An arginine sits in a loop of the target, 2-phospho-L-lactate guanylyltransferase, just after four consecutive leucines, placing a positive charge beside a greasy patch. A 78-residue minibinder faces this site with its second and third helices. All structures and binding effects described here are computed, and none is measured.

Target sequence: MQATSYTFDPETRSGSVLLDDGTPMPFDSAAFDAGGLLLLRSGQRVRIETQGEGEQRRITLITLQTL

Starting binder: SNEDEELDFEIEASTPEEYKEQFQKVLEKVKSKKQVKKAWRKFGVAIFEDIDNMTDDEVDDLNISLLAAKREYKRKLS

Modelled complex:
Amino acid sequence: MQATSYTFDPETRSGSVLLDDGTPMPFDSAAFDAGGLLLLRSGQRVRIETQGEGEQRRITLITLQTL
Amino acid sequence: SNEDEELDFEIEASTPEEYKEQFQKVLEKVKSKKQVKKAWRKFGVAIFEDIDNMTDDEVDDLNISLLAAKREYKRKLS
């Protein structure tokens, strides 16, 4: 699914995205490293993969829309 | 412990082209996957701290270009 990069900490390689409805969702370094990216700028359109449902939903991969 | 020795370098780039050139030079010195990972993370931090001096397109190009360089280096290692 698509989202927008919101925050990114380059030292921890973690951050958050905003879903298209404005809902924030965090990602950790495992999800970031799985996408193979160097960094994320604020406002970057991203493709995310998630696992689980409801409150258990977690980002498992974050990458650029074209990757 | 000589192959696990810390790769000693400083990043002295300020333009996208300089970051690309310097990353290539650093990859030529790297001798292990551990050193590749450390170099990758160091460049990520440095470029992020310089991000306000770049356009969105330049940042996106750096992401793609440095990934391509890392993939090519890993191919030569195997």

Each design makes replacements in the parent sequence, the best binder so far, and only an improvement is carried forward.

## Design 1

Problem: Binder Asp56 forms a salt bridge with target Arg41. What does phenylalanine in place of Asp56 do?

Solution: Predicted affinity increases greatly, and this becomes the parent sequence. The ring lies along target Arg41, Ser42, Gly43 and Gln44, while binder Asp60 trades its own salt bridge for a hydrogen bond to target Gln44. Broader packing probably outweighs the lost charge pairs.

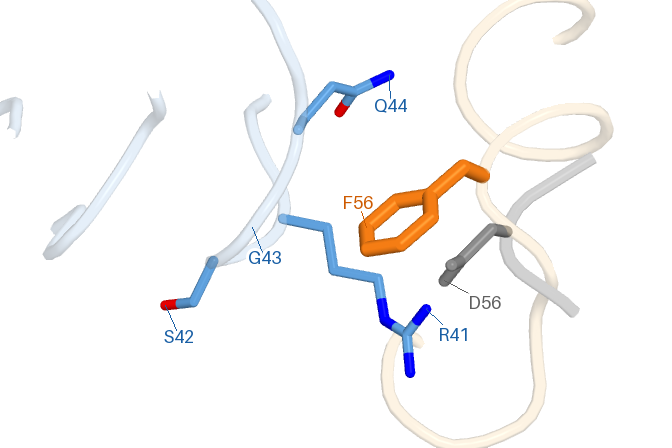
Phenylalanine (orange) in place of Asp56 (gray), with target Arg41 through Gln44 (blue). Each close-up shows one of several predicted models, with close polar atoms joined by dashes; only those that persist from model to model count as bonds in the text.

## Design 2

Problem: Binder Trp40 rests against target Leu37 and Leu38, and binder Phe56 covers target Arg41 through Gln44. What about phenylalanine in place of Trp40 and asparagine in place of Phe56?

Solution: Computed binding goes down. Binder Phe40 keeps both leucine contacts, but Asn56 reaches only target Arg41, suggesting that the missing ring is the cost.

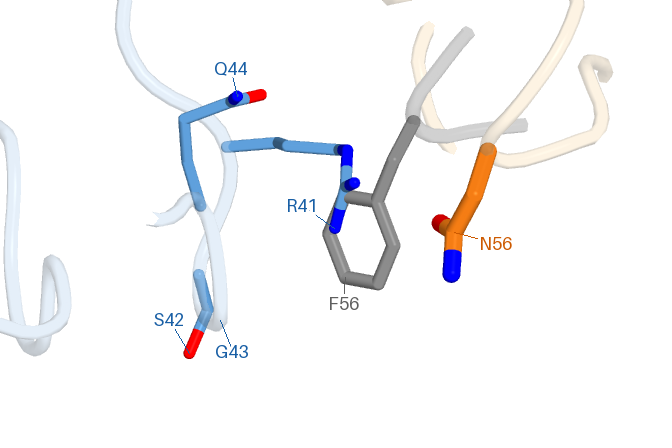
Asparagine in place of Phe56, with target Arg41 through Gln44.

## Design 3

Problem: Binder Ile64 meets target Leu64, and binder Leu67 meets target Gly36. How do alanine in place of Ile64 and glutamine in place of Leu67 fare?

Solution: The design underperforms in silico. The glutamine hydrogen-bonds to the backbone of target Gly36, but this apparently cannot compensate for an alanine that hardly reaches target Leu64.

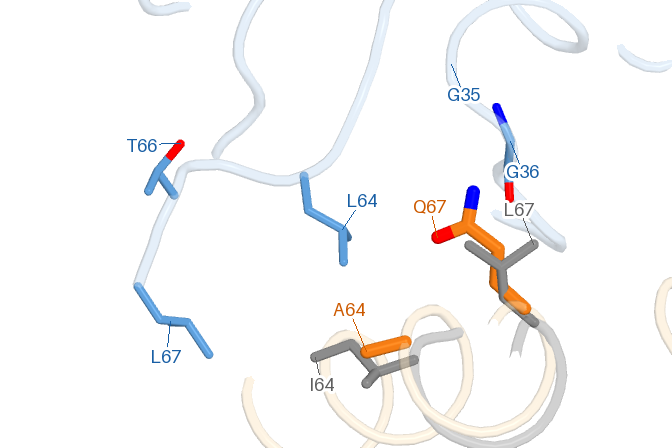
Glutamine in place of Leu67 and alanine in place of Ile64, with target Gly35, Gly36, Leu64, Thr66 and Leu67.

## Design 4

Problem: Binder Trp40 touches target Leu37 and Leu38, and binder Met54 hydrogen-bonds through its backbone to target Arg41. What follows from methionine in place of Trp40 and phenylalanine in place of Met54?

Solution: Predicted affinity decreases sharply. The backbone bond survives, but Met40 loses target Leu37, and binder Arg41 loses its salt bridge to target Asp33. Either replacement could be responsible.

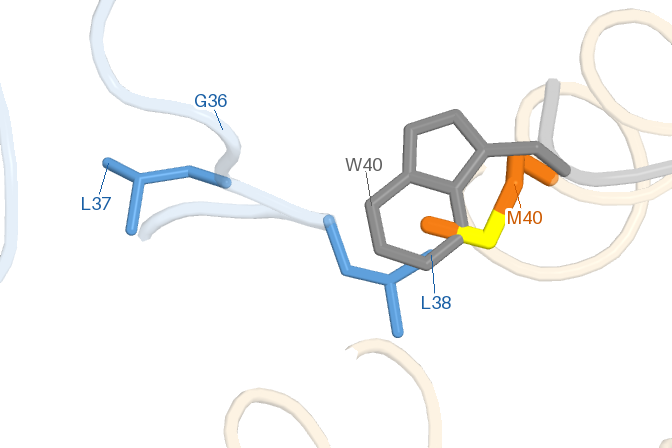
Methionine in place of Trp40, with target Gly36 through Leu38.

## Design 5

Problem: Binder Phe43 grazes target Leu38, binder Ile47 and Ile51 touch target Leu39, and binder Asn63 hydrogen-bonds to both leucines' backbone. What happens with tyrosine in place of Phe43, leucine in place of Ile47, proline in place of Ile51 and arginine in place of Asn63?

Solution: By the model, the design is far less likely to bind, and no reliable arrangement emerges. Proline may disturb the helix, or arginine may not fit where asparagine does.

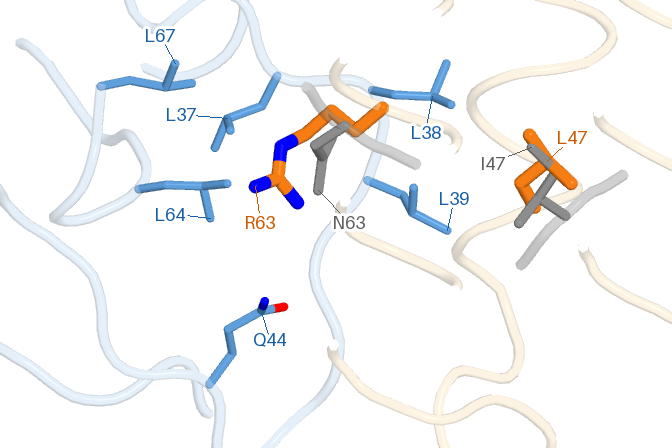
Arginine in place of Asn63 and leucine in place of Ile47, overlaid on the parent's pose near target Leu37 through Leu39.

## Design 6

Problem: Binder Val45, Phe56, Leu66 and Leu67 contact the target around Pro10, Arg41, Leu38 and Gly36, respectively. What about tyrosine in place of each of Val45, Phe56 and Leu67, with methionine in place of Leu66?

Solution: The design is predicted to bind more weakly. All those contacts persist, and Tyr56 adds a hydrogen bond to the backbone of target Ser42, so the contacts leave the loss unexplained.

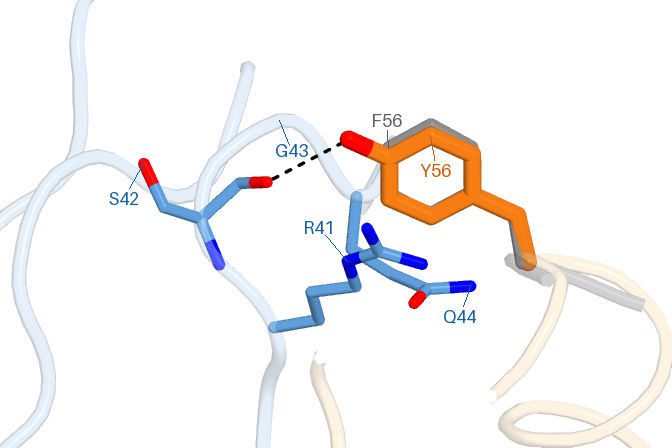
Tyrosine in place of Phe56, with target Arg41 through Gln44.

## Design 7

Problem: Binder Arg41 pairs with target Asp33 but lies against the like-charged target Arg13, while binder Asp60 hydrogen-bonds to target Gln44. How do aspartate in place of Arg41 and glutamine in place of Asp60 fare?

Solution: Computed binding goes down steeply. Both new side chains only skim the target. Losing the salt bridge and hydrogen bond probably costs more than relieving the repulsion gains.

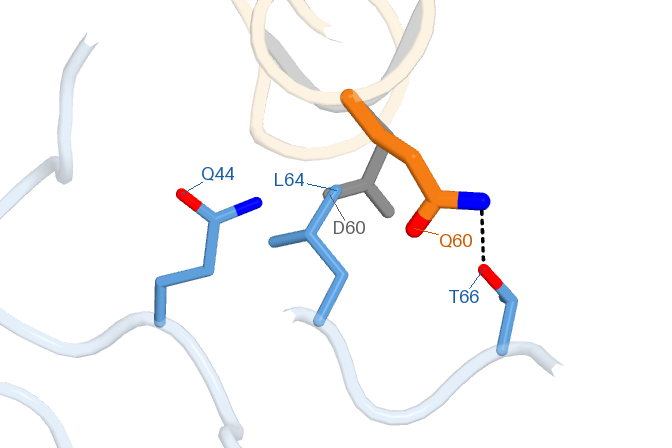
Glutamine in place of Asp60, with target Gln44, Leu64 and Thr66.

## Design 8

Problem: Binder Trp40, Phe48 and Met54 contact the target around Leu38, Phe8 and Arg41, respectively, while binder Ser78 has no lasting partner. What follows from tyrosine in place of Trp40, methionine in place of Phe48, phenylalanine in place of Met54 and glutamine in place of Ser78?

Solution: The design underperforms badly in silico, although Tyr40 adds hydrogen bonds to the backbone of target Gly36 and Leu38. As in Design 4, which also carries Phe54, binder Phe56 loses target Ser42, but the cause is not isolated.

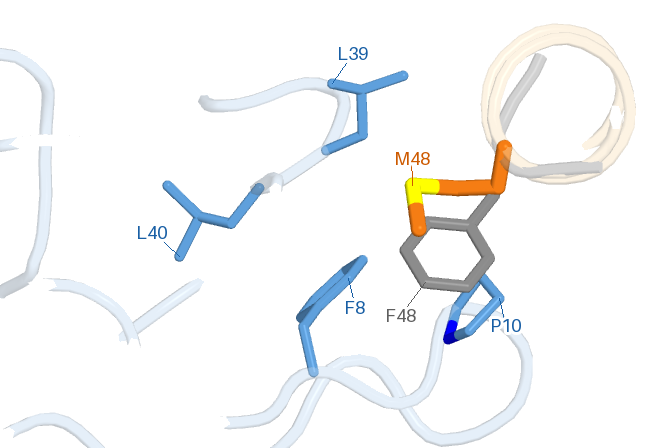
Methionine in place of Phe48, with target Phe8, Pro10, Leu39 and Leu40.

## Design 9

Problem: Binder Trp40 and Asn63 engage the target's leucine run, binder Gly44 brushes it, and binder Asp60 bonds to target Gln44. What about phenylalanine in place of Trp40, alanine in place of Gly44, tyrosine in place of Asp60 and tryptophan in place of Asn63?

Solution: Predicted affinity decreases greatly, and the binder cannot be placed with confidence. Added bulk may crowd the interface and displace its hydrogen bonds.

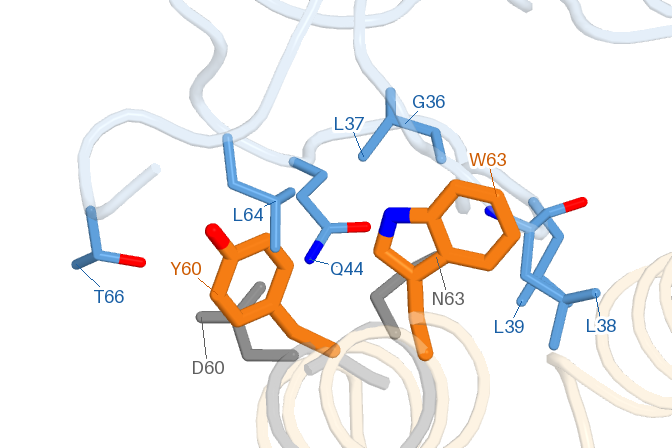
Tryptophan in place of Asn63 and tyrosine in place of Asp60, overlaid on the parent's pose near target Leu38, Leu39, Gln44 and Leu64.

## Design 10

Problem: Binder Phe43 makes only glancing contact with target Leu38. What does histidine in place of Phe43 do?

Solution: The model finds the design much less likely to bind and settles on no dependable complex. So slight a contact cannot explain this; perhaps phenylalanine supports the binder's own hydrophobic core.

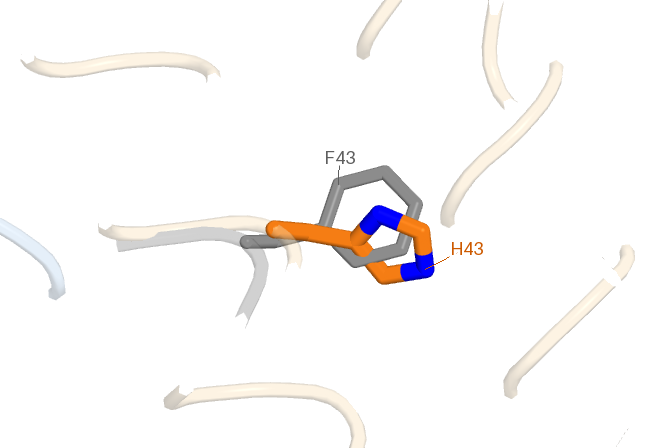
Histidine in place of Phe43, with no target residue near enough to draw.

## Design 11

Problem: Binder Val45 touches target Pro10 and Glu11, and binder Leu66 touches target Leu38. How do isoleucine in place of Val45 and phenylalanine in place of Leu66 fare?

Solution: Computed binding goes up, and both replacements enter the parent sequence. The partners are unchanged, so one or both larger side chains probably fill the space better.

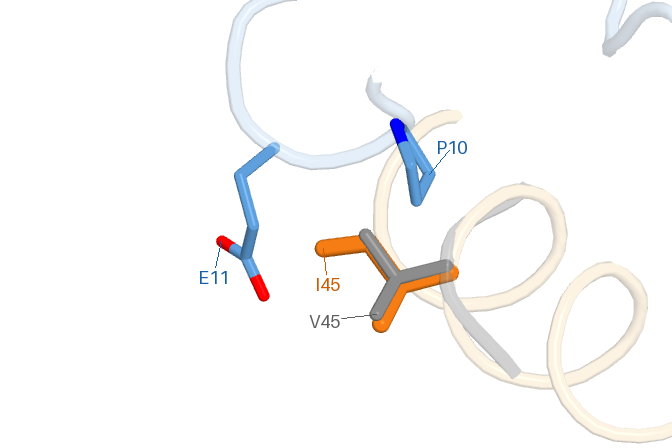
Isoleucine in place of Val45, with target Pro10 and Glu11.

## Design 12

Problem: Binder Phe48 nestles among target Phe8, Pro10 and Leu39. What happens with methionine in place of Phe48 alone?

Solution: Predicted affinity is essentially unchanged, and the parent sequence stays. Methionine reaches the same residues, suggesting that a flexible hydrophobic chain can stand in for the ring.

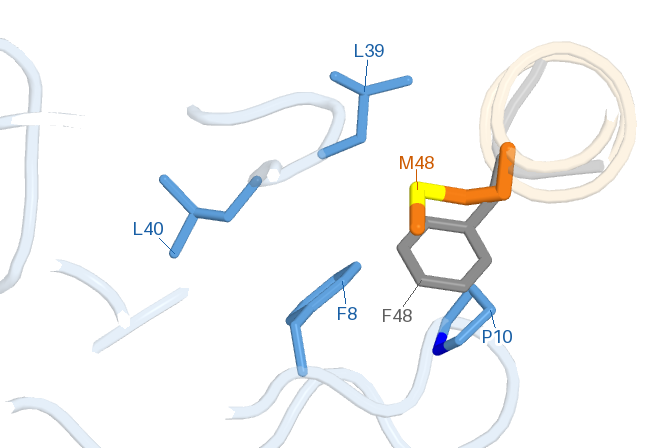
Methionine in place of Phe48, with target Phe8, Pro10, Leu39 and Leu40.

## Design 13

Problem: Binder Phe48 and Ile51 touch target Leu39, while binder Phe56 and Asp60 engage target Gln44. What about methionine in place of both Phe48 and Phe56, leucine in place of Ile51 and serine in place of Asp60?

Solution: Weaker binding is predicted. Ser60 keeps its hydrogen bond, but binder positions 51 and 56 lose their backbone bonds, and Met56 misses target Ser42. A looser hold on that stretch may be the reason.

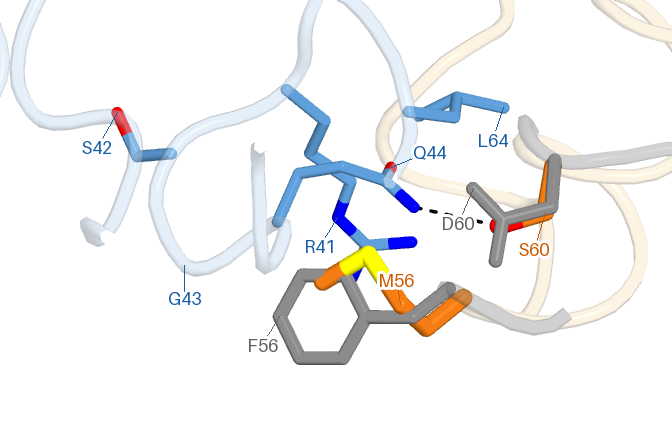
Methionine in place of Phe56 and serine in place of Asp60, with target Arg41 through Gln44 and Leu64.

## Design 14

Problem: Binder Ala69 makes no persistent contact with the target. What does isoleucine in place of Ala69 do?

Solution: Computed binding holds about level, and alanine stays. Isoleucine finds no partner either, which likely explains the indifference.

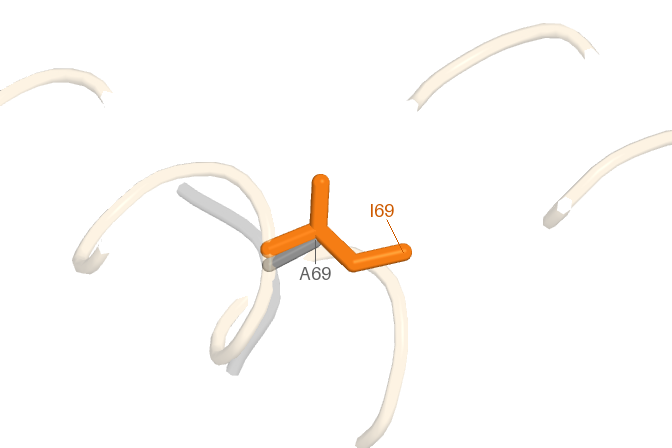
Isoleucine in place of Ala69, with no target residue near enough to draw.

## Design 15

Problem: Binder Ile51, Asn63 and Phe66 engage the target's leucine run, and binder Met54 grazes target Arg41. What follows from tyrosine in place of Ile51, phenylalanine in place of Met54, aspartate in place of Asn63 and tryptophan in place of Phe66?

Solution: The design is predicted to bind far more weakly. Asp63 loses the hydrogen bond to the backbone of target Leu39, plausibly because it lacks asparagine's amide donor. The larger rings may also contribute.

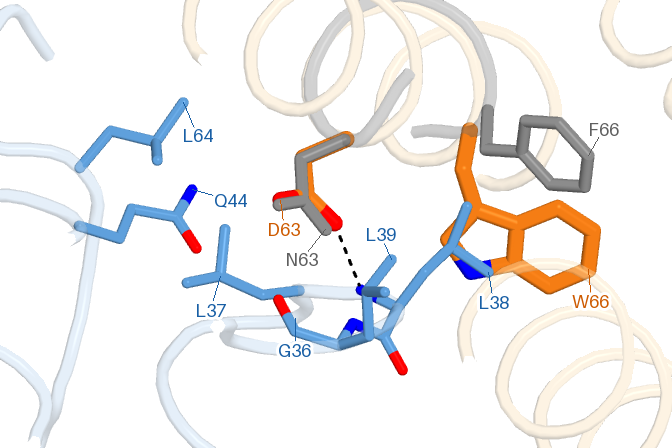
Aspartate in place of Asn63 and tryptophan in place of Phe66, with target Gly36 through Leu39, Gln44 and Leu64.

## Design 16

Problem: Binder Trp40 touches target Leu37 and Leu38, while binder Gln24, Glu49 and Tyr73 lack stable target contacts. How do arginine in place of Gln24, phenylalanine in place of Trp40, lysine in place of Glu49 and alanine in place of Tyr73 fare?

Solution: The design outperforms the parent sequence in silico and succeeds it. Phe40 keeps both leucines and the others gain no partners, so contacts offer no explanation. Lys49 might suit the negative charge of target Glu11 from a distance, but no replacement can be credited alone.

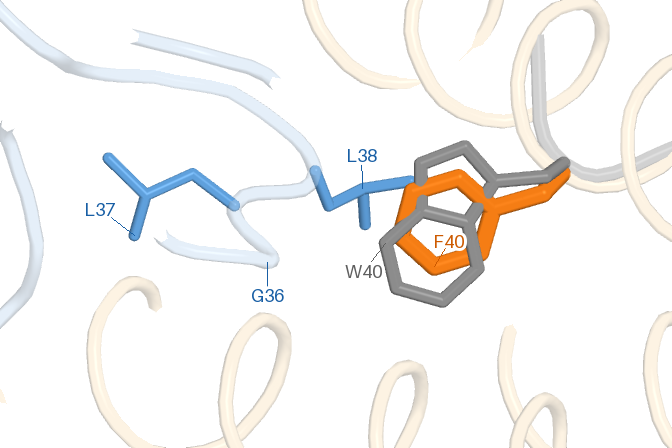
Phenylalanine in place of Trp40, with target Gly36 through Leu38.

## Design 17

Problem: Binder Phe66 leans on target Leu38. What happens with asparagine in place of Phe66?

Solution: Predicted affinity decreases steeply. Asparagine still reaches the leucine, but a small polar amide is probably poor cover for a greasy side chain.

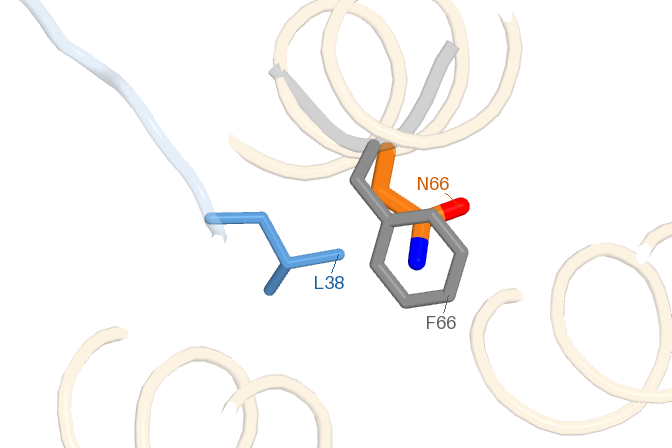
Asparagine in place of Phe66, with target Leu38.

## Design 18

Problem: Binder Phe40 and Phe66 touch target Leu38, binder Phe56 spans target Arg41 through Gln44, and binder Leu77 has no regular target partner. What about tyrosine in place of Phe40, asparagine in place of Phe56, methionine in place of Phe66 and phenylalanine in place of Leu77?

Solution: Computed binding goes down sharply. Tyr40 hydrogen-bonds to the target backbone and Asn56 to target Arg41, but the broad packing at position 56 disappears, a likely contributor.

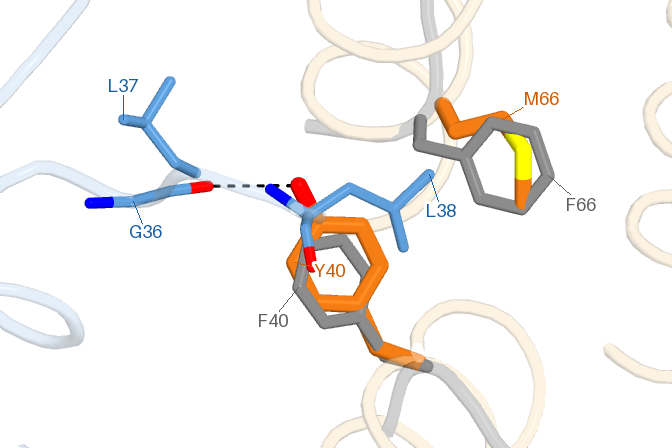
Tyrosine in place of Phe40 and methionine in place of Phe66, with target Gly36 through Leu38.

## Design 19

Problem: Binder Ile47 sits against target Leu39. What does alanine in place of Ile47 do?

Solution: The design roughly matches the parent sequence in silico and is not kept. Alanine scarcely reaches the leucine, but binder Leu62 now meets target Leu38, perhaps compensating.

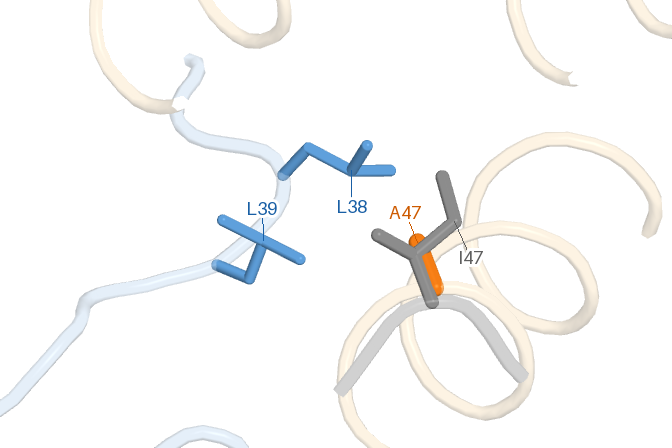
Alanine in place of Ile47, with target Leu38 and Leu39.

## What the predictions favor

Design 16 is the best overall and is predicted to bind far more tightly than the starting binder, with a confidently modelled interface. It combines its own replacements with those of Designs 1 and 11.

Final binder: SNEDEELDFEIEASTPEEYKEQFRKVLEKVKSKKQVKKAFRKFGIAIFKDIDNMTFDEVDDLNISFLAAKREAKRKLS

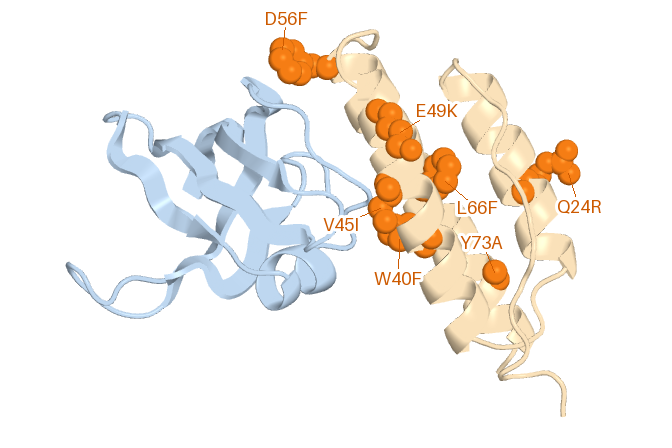
The final complex, with the target pale blue, the binder pale orange and side chains that differ from the start as orange spheres.

The predictions favor phenylalanine at binder position 56, spread along target Arg41 through Gln44, over a salt-bridging aspartate. They also favor hydrophobic cover: binder Phe40 and Phe66 on target Leu38, binder Ile51 on target Leu39, and binder Ile45 with phenylalanine or methionine at position 48 around target Pro10. The best design keeps its polar anchors, with binder Asn63 bonding to the leucine run's backbone, binder Asp60 to target Gln44 and binder Arg41 to target Asp33.

Binder positions 47 and 69 tolerate the replacements tried. The predictions argue directly against histidine at 43 and asparagine at 66 and, from combined replacements only, against phenylalanine at 54 or disturbing the polar anchors. Extra hydrogen bonds should not be expected to make up for lost packing.